# Designing an antibody Fv against an Amycolatopsis carrier domain

The target was a carrier domain-containing protein from Amycolatopsis.

Target sequence: MRDFEIHALIKQLLLADNASVAELEVDGATSLATGGLELTSLELIRLLVGLEESLDIELDDEMIMNSHFGTVDDVVELVGRGLANSGRELSTTSSS

Starting Fv, numbered sequentially along its heavy (H:) and light (L:) chains: VH: QVQLQQSGTELMRPGASVKISCKAFGYTFTDFLINWMKQRPGQGLDWIGYIVPQFGKATNNRKFKGKATLTVDRSSSTAYMELSSLTSEDSAVYYCARNREGEIELEYWGQGTLVTVSA VL: DIVLTQSPTYLAVSLGQRATISCRASESLDGSFGSFLHWYQQKPGQPPKLLIYRASNLQSGIPARFSGSGSRTDFTLTINPVETDDVATYYCQQRGILTSTFGSGTKLEIK

Folding the sequences together gives this model.
Amino acid sequence: MRDFEIHALIKQLLLADNASVAELEVDGATSLATGGLELTSLELIRLLVGLEESLDIELDDEMIMNSHFGTVDDVVELVGRGLANSGRELSTTSSS
Amino acid sequence: QVQLQQSGTELMRPGASVKISCKAFGYTFTDFLINWMKQRPGQGLDWIGYIVPQFGKATNNRKFKGKATLTVDRSSSTAYMELSSLTSEDSAVYYCARNREGEIELEYWGQGTLVTVSA
Amino acid sequence: DIVLTQSPTYLAVSLGQRATISCRASESLDGSFGSFLHWYQQKPGQPPKLLIYRASNLQSGIPARFSGSGSRTDFTLTINPVETDDVATYYCQQRGILTSTFGSGTKLEIK
């Protein structure tokens, strides 16, 4: 699973709660808070649960507690740990 | 307007299971969480867990894993909690509660369901 | 697990006086999305009622004589002035992203 696929999934899940997300570009540097997505606590919970359901992974309290939730990349990193726990890997696309 | 109506009192024997319900009125069921709390007589509140009705997925307090199972029926806007292998320690009032719009604090509470487990 | 310690367990206050209830958390409750500490009132035979959310925000329909303050690990619910309708048990709750716990409660009585 590539980072841009996770970004797209994040945006899709957030759209279910807030149609205004359609007007935003969502990339790894996008803030989850003020000046970016401006997620409420409920929106963050629903996003994490939605990612668990959509990707068939388990995010436990220890992974969540050890995560910093500043940007979209922080969520992607968390997803990467969840995939690794299920024996799967994130793939990154590099080009130059 | 917003209301959570819980099922009635349950008189149970040790070793049995019980399923209590929490029917939601006056709002879009899948837009909110349903939390469950336990309160033994004369004691404080224990958070059991919550369920996300949109996904039918629950997160339980570690103390209640294997004891409480949270489910939903989206078509009837009803949340359920099943308590298994009942003991006297499970005798309590159980509450369901809905969060504030866009937030997680518990704004609307059901009236409570008394479960009594006696030998 | 986050432990919430309420003090005092039992509080008797004269009508018209100030009541102060403390809640101390074993870990900071502050995060990118604010303080996750909430206060509830519960009268006998009734479910809890939300008073204060996110440490200091007054819930709609709650009298202005209730207020909350604090951050990180130290939080306070203040009732000023205390009225007869305030006889109840008060609970703090931490509500993080994935977990929640309640304090042990503070029972308020009128002297």
């Amino acid at each position: 699973m590539r980072d841009f696929e996770i970004h797209a999934l994040i945006k899709q899940l957030l759209l279910a709660d807030n149609a205004s997300v359609a007007e935003l570009e969502v990339d790894g540097a996008t803030s989850l808070a003020t000046g970016g997505l401006e997620l409420t606590s409920l929106e963050l919970i629903r996003l994490l649960v939605g990612l668990e359901e959509s990707l068939d992974i388990e995010l436990d309290d220890e992974m969540i507690m050890n995560s910093h939730f500043g940007t979209v990349d922080d969520v992607v990193e968390l997803v990467g740990r969840g995939l690794a726990n299920s024996g799967r890997e994130l793939s990154t696309t590099s080009s130059s | 307007q917003v209301q959570l109506q819980q099922s009635g009192t349950e008189l149970m024997r040790p070793g049995a299971s019980v399923k209590i319900s929490c029917k939601a009125f006056g709002y879009t069921f899948t837009d909110f969480l349903i939390n469950w709390m336990k309160q033994r007589p004369g004691q404080g509140l224990d958070w059991i867990g919550y369920i996300v009705p949109q996904f039918g997925k629950a997160t339980n307090n570690r103390k209640f894993k294997g004891k409480a199972t949270l489910t939903v029926d989206r078509s009837s806007s009803t949340a359920y909690m099943e308590l298994s292998s009942l003991t006297s320690e499970d005798s309590a009032v159980y509450y369901c509660a809905r969060n504030r719009e866009g937030e997680i604090e518990l704004e609307y509470w059901g009236q409570g369901t008394l479960v009594t487990v006696s030998a | 697990d986050i432990v919430l310690t309420q003090s005092p367990t039992y509080l008797a206050v004269s009508l018209g006086q100030r009541a102060t209830i403390s809640c101390r958390a074993s870990e900071s409750l502050d995060g990118s999305f604010g303080s996750f500490l909430h206060w509830y009132q519960q009268k006998p035979g009734q479910p809890p009622k939300l008073l204060i959310y996110r440490a200091s925000n007054l819930q709609s329909g709650i009298p202005a004589r209730f207020s909350g303050s604090g951050s990180r690990t130290d939080f306070t619910l203040t009732i000023n002035p205390v009225e007869t309708d305030d006889v109840a048990t008060y609970y703090c709750q931490q509500r993080g992203i994935l977990t929640s716990t309640f304090g042990s409660g503070t029972k308020l009585e009128i002297k």

Every structure and binding outcome here was computed, and none was measured.

## The heavy-chain loops and L:F33

We began with H:L106P in CDR-H3, where the leucine had no steady contact with the target. With this replacement, the binder was predicted to rank far above the start, and it became the working design. The proline made no steady contact either, but L:F33 gained target F69 and L:L98 gained target M65, while L:I97 lost target I64. (Unprefixed residues will always be the target's.) Proline restricts the backbone, so it may have helped by settling the loop.

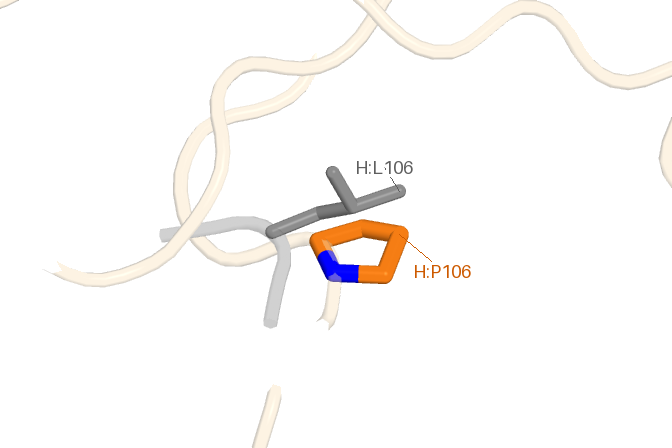
H:L106P, with the old side chain gray and the new one orange; target residues, blue in these close-ups, are too distant to be drawn here. Only one of the repeated predictions is pictured each time, with dashes for its possible hydrogen bonds; the text follows the consensus of the predictions, so the two can differ.

Round two was H:K57R + H:E103D + L:F33S. The lysine lay against V49 and formed salt bridges with E52 and E53, the glutamate grazed S41 and L42, and the phenylalanine covered L39, T40, S41, L44 and F69. Following these replacements, the Fv was predicted to bind more weakly. Arginine and aspartate kept their predecessors' contacts, but serine held none, and H:G102 lost its backbone hydrogen bond with L42. Removing the ring from a largely greasy patch was the likeliest cost, though it was not tested alone.

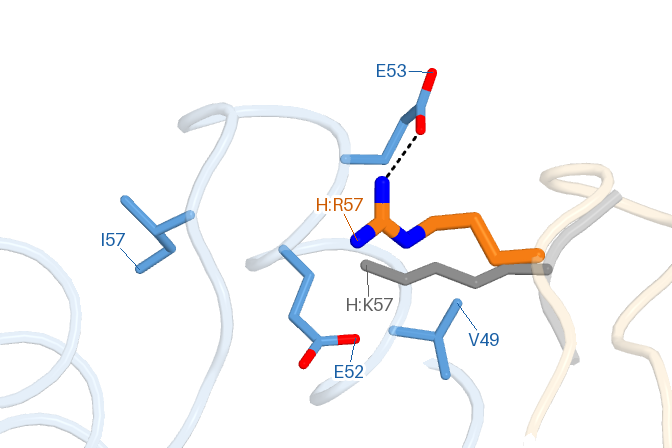
H:K57R beside V49, E52, E53 and I57.

## Around R46 and V49

Next came H:T30Y + H:D31E. The threonine's backbone hydrogen-bonded to R46, and the aspartate brushed L42 and R46. Versus the working design, this pair bound worse in the prediction. Both positions kept their contacts, yet H:K57 let go of E52, and H:G102 lost its bond with L42. Perhaps the larger side chains shifted the fit.

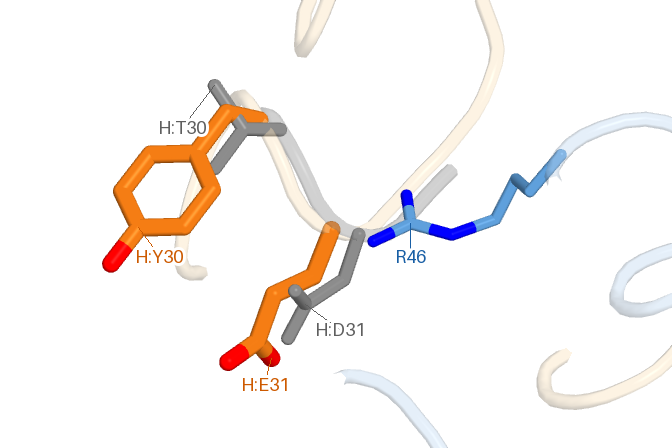
H:T30Y + H:D31E near R46.

Round four tried H:Q54K, replacing a glutamine that rested on R46 and hydrogen-bonded to it. The variant's predicted affinity roughly matched the working design's. Lysine formed a salt bridge with D17, but it gave up the hydrogen bond and put positive charge beside R46, while H:K57 lost E52. Gains and losses plausibly cancelled, and the glutamine stayed.

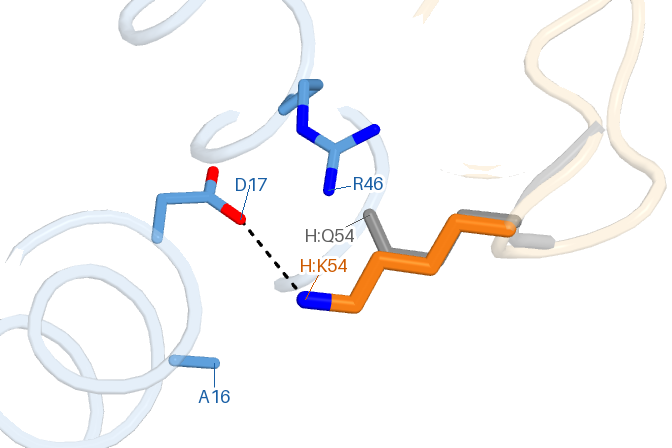
H:Q54K with A16, D17 and R46.

Then came H:F55Y, at a ring lying over V49, G50 and E53. With tyrosine, the binder was expected to rank alongside the working design, so phenylalanine remained. The new ring covered the same residues, and its hydroxyl apparently added little.

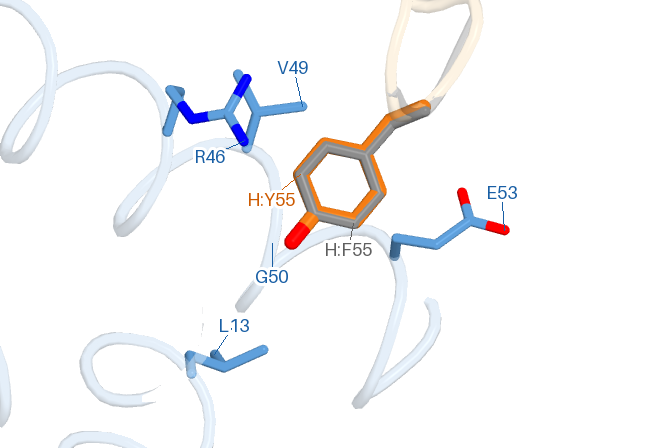
H:F55Y among L13, R46, V49, G50 and E53.

Round six combined H:P53T + L:F33Y + L:R95S. Of the old residues, only L:F33 steadily touched the target, on its patch around L39, L44 and F69. Following these replacements, predicted binding was about as strong as before, and none was kept. Tyrosine retained most of the patch and hydrogen-bonded to the backbones of L32 and L39, while the other two positions stayed out of contact. H:K57 no longer packed against E52. New hydrogen bonds did not guarantee a net gain, perhaps because they merely replaced bonds to water.

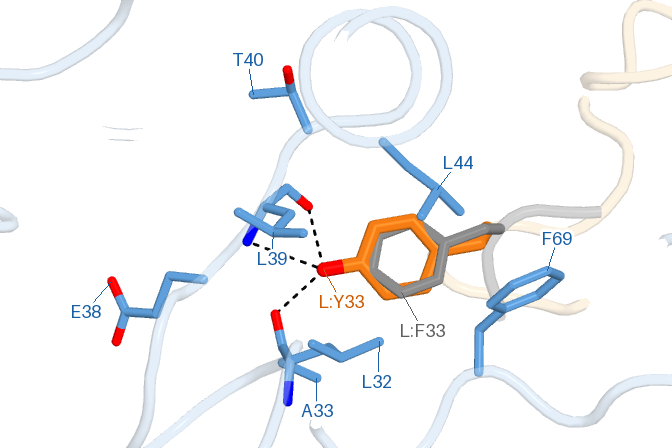
L:F33Y with L32, L39, T40, L44 and F69.

Round seven brought H:D31N + H:F55Y + H:G102K. The aspartate skimmed L42 and R46, the phenylalanine covered V49, G50 and E53, and the glycine's backbone bonded to T40 and L42. Versus the working design, this combination was predicted to bind better, and all three were carried forward. Lysine preserved the backbone bonds and laid its side chain against T40. The other two positions kept their contacts, though H:Q54 stopped packing on R46. Since H:F55Y alone had been neutral, the added T40 contact or the more positive charge facing an acidic target may have helped.

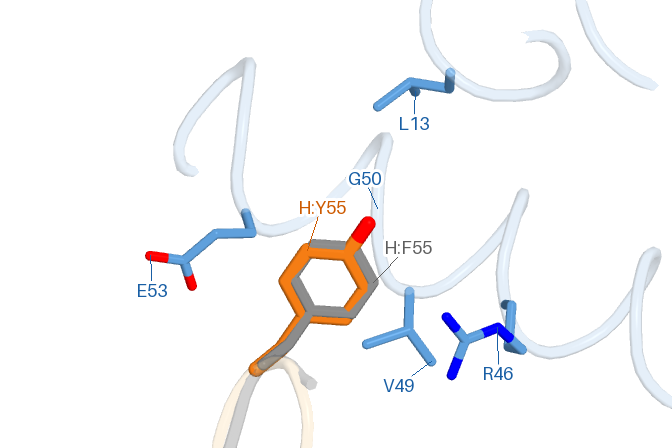
H:F55Y with L13, R46, V49, G50 and E53.

We then revisited H:Q54K, where the glutamine now offered only its hydrogen bond to R46. The variant's computed affinity was again level with the working design's. Lysine reached D17 and leaned on the like-charged R46, apparently the same even trade as before, and we kept glutamine.

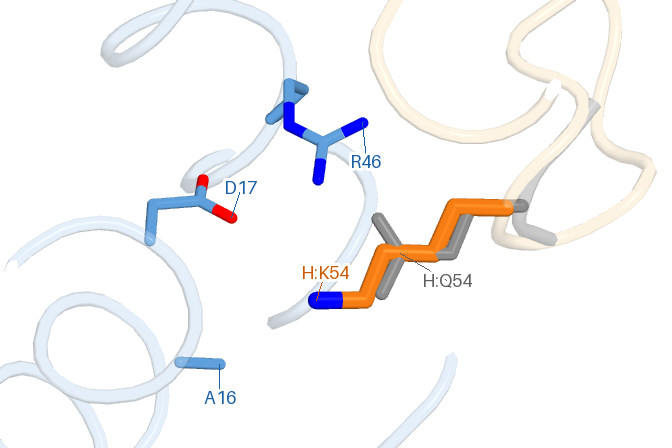
H:Q54K beside A16, D17 and R46.

## The surface around S41 and I45

Round nine was L:R95M + L:I97L, both in CDR-L3. The arginine had no steady target contact, and the isoleucine sat against L44, I45 and F69. With this pair, the binder was predicted to rank above the working design, and it took over that role. Methionine stayed out of contact and leucine touched the same residues, so the contacts did not explain the gain. Leucine's different branching may have fitted better, or methionine may have supported the loop.

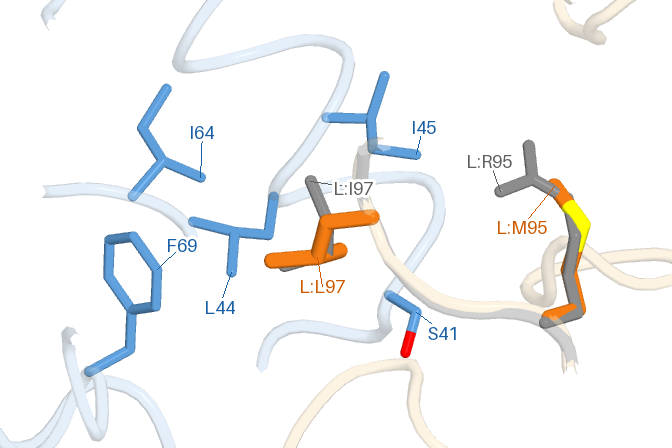
L:R95M + L:I97L, with S41, L44, I45, I64 and F69.

Next was H:T30S + H:I104T + L:T99I. H:T30 bonded to R46 through its backbone, H:I104 rested on S41 and I45, and L:T99 met M65. Following these replacements, modelled binding was weaker. Positions H:30 and L:99 kept their partners, but the threonine at H:104 lost I45. L:G34 also lost its backbone bond to S41 and L:L98 lost M65, although L:F33 picked up S41. A smaller, more polar side chain at H:104 probably suited I45 poorly, but the other replacements may have contributed.

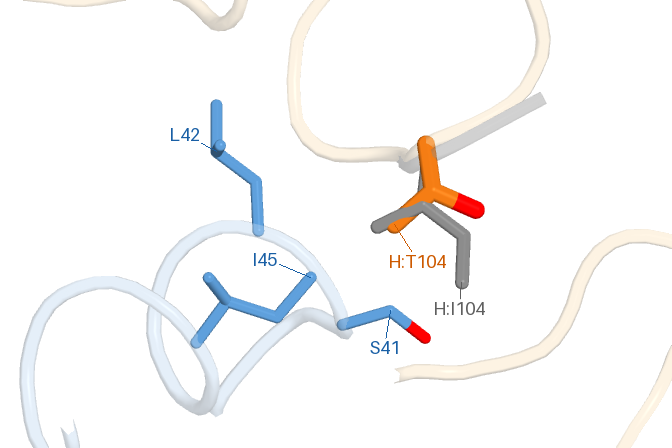
H:I104T with S41, L42 and I45.

Round eleven paired H:F32N + L:G34S. The phenylalanine only grazed R46, and the glycine's backbone hydrogen-bonded to S41. Versus the working design, the pair was predicted to bind about equally well, and it was not adopted. Asparagine brushed L42 and R46, serine made no steady contact, and L:F33 gained S41. Neither the peripheral ring nor the glycine's bond seemed essential.

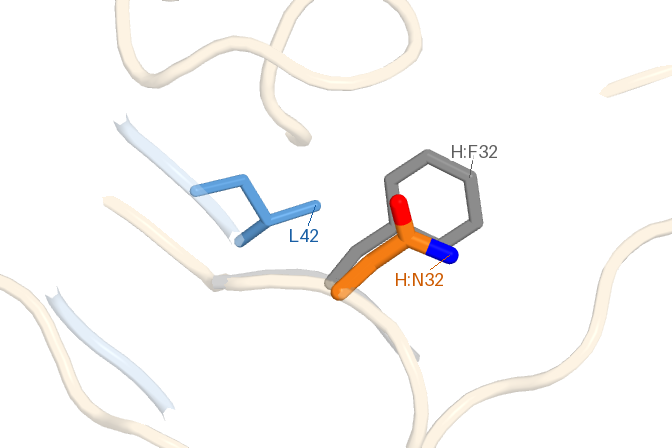
H:F32N near L42.

Then came H:N31S + H:L33E. The asparagine lightly touched L42 and R46, while the leucine nestled against L42 and I45. This variant's predicted affinity fell far below the working design's. Serine kept the light contacts, but glutamate lost I45. Meanwhile, L:F33 lost L32 and L:G34 lost S41. The likely cause was the carboxylate, which is costly to pull out of water and set against hydrocarbon.

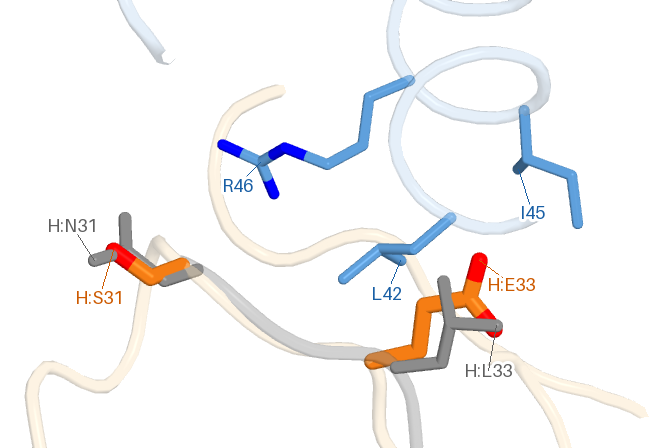
H:N31S + H:L33E with L42, I45 and R46.

## The patches at V49 and M65

Round thirteen was H:Y55N + L:T99M. The tyrosine spanned V49, G50 and E53, and the threonine touched M65. With these replacements, the binder was expected to rank below the working design. Asparagine reached only V49, methionine found no steady partner, and L:L97 lost L44. Glycine leaves a flat spot on a helix, and a ring probably covered G50 better than a short amide could, though either replacement might have hurt.

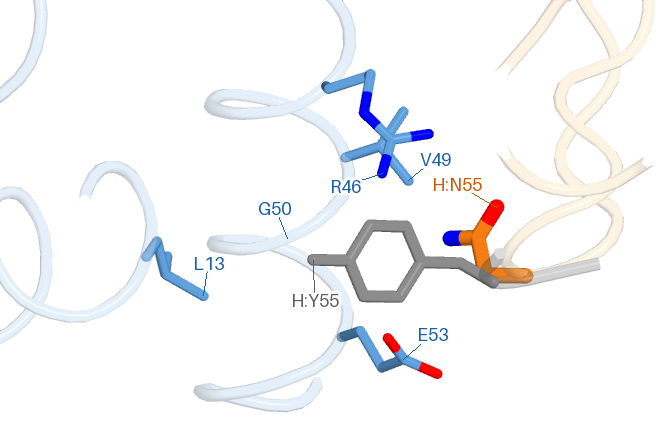
H:Y55N among L13, R46, V49, G50 and E53.

Round fourteen tried H:Y55R + L:L98F, changing that same tyrosine and a leucine that lay against D61, I64 and M65. Following this pair, the Fv was predicted to bind far more weakly. Arginine formed a salt bridge with E53 but left G50 uncovered. Phenylalanine kept I64 and reached L48, losing D61 and M65. Contact with S41 shifted from L:G34 to L:F33 and L:L97. The salt bridge apparently could not offset a poorer fit at one or both positions.

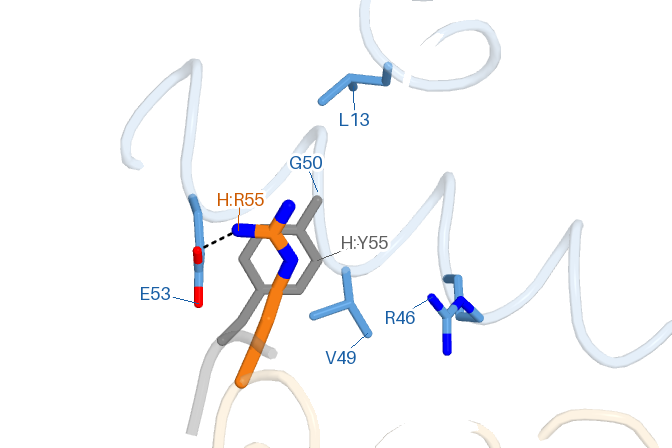
H:Y55R with L13, R46, V49, G50 and E53.

Round fifteen was H:Y50G + L:T99V, where the tyrosine pressed on I45 and the threonine on M65. Versus the working design, this pair bound far worse in the prediction. Glycine made no steady contact, and valine only skimmed M65. L:L98 gained I45, but H:I104 lost it, and L:F33 lost L32 and F69. Removing the ring probably left a hollow that disturbed its neighbours, although the valine's share was unknown.

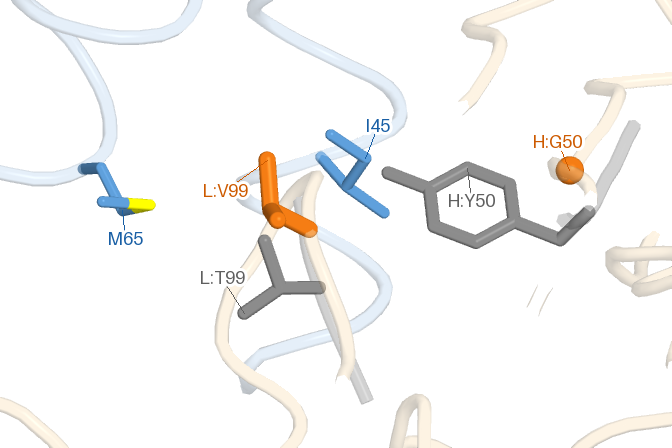
H:Y50G + L:T99V with I45 and M65.

## What this target wants

The best design was the one from round nine, carrying H:D31N + H:F55Y + H:G102K + H:L106P + L:R95M + L:I97L. It was predicted to bind far better than the start, with a confidently modelled interface.

Final sequence: VH: QVQLQQSGTELMRPGASVKISCKAFGYTFTNFLINWMKQRPGQGLDWIGYIVPQYGKATNNRKFKGKATLTVDRSSSTAYMELSSLTSEDSAVYYCARNREKEIEPEYWGQGTLVTVSA VL: DIVLTQSPTYLAVSLGQRATISCRASESLDGSFGSFLHWYQQKPGQPPKLLIYRASNLQSGIPARFSGSGSRTDFTLTINPVETDDVATYYCQQMGLLTSTFGSGTKLEIK

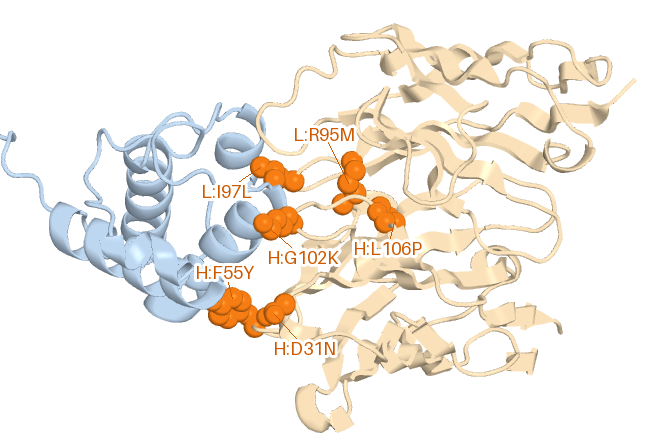
The final complex, with the target pale blue, the binder pale orange and side chains that differ from the start as orange spheres.

The predictions favored a hydrophobic centre around I45, made by leucine at H:33, tyrosine at H:50, isoleucine at H:104 and leucine at L:97. They favored aromatic rings on either side, with H:55 over V49 and G50, and L:33 over L39, L44 and F69. Leucine at L:98 and threonine at L:99 suited the surface around M65.

At the rim, the preferred design used lysine at H:57 to meet E52, hydrogen bonds from H:T30 and H:Q54 to R46, and lysine at H:102 along T40. Proline at H:106 gave the only gain traceable to a single replacement, without any steady target contact.

The predictions argued against putting charge in the hydrophobic centre, shrinking the side chains around I45, or giving up the flanking rings, although these lessons came from combined replacements. They also discouraged chasing a new salt bridge at the expense of close packing.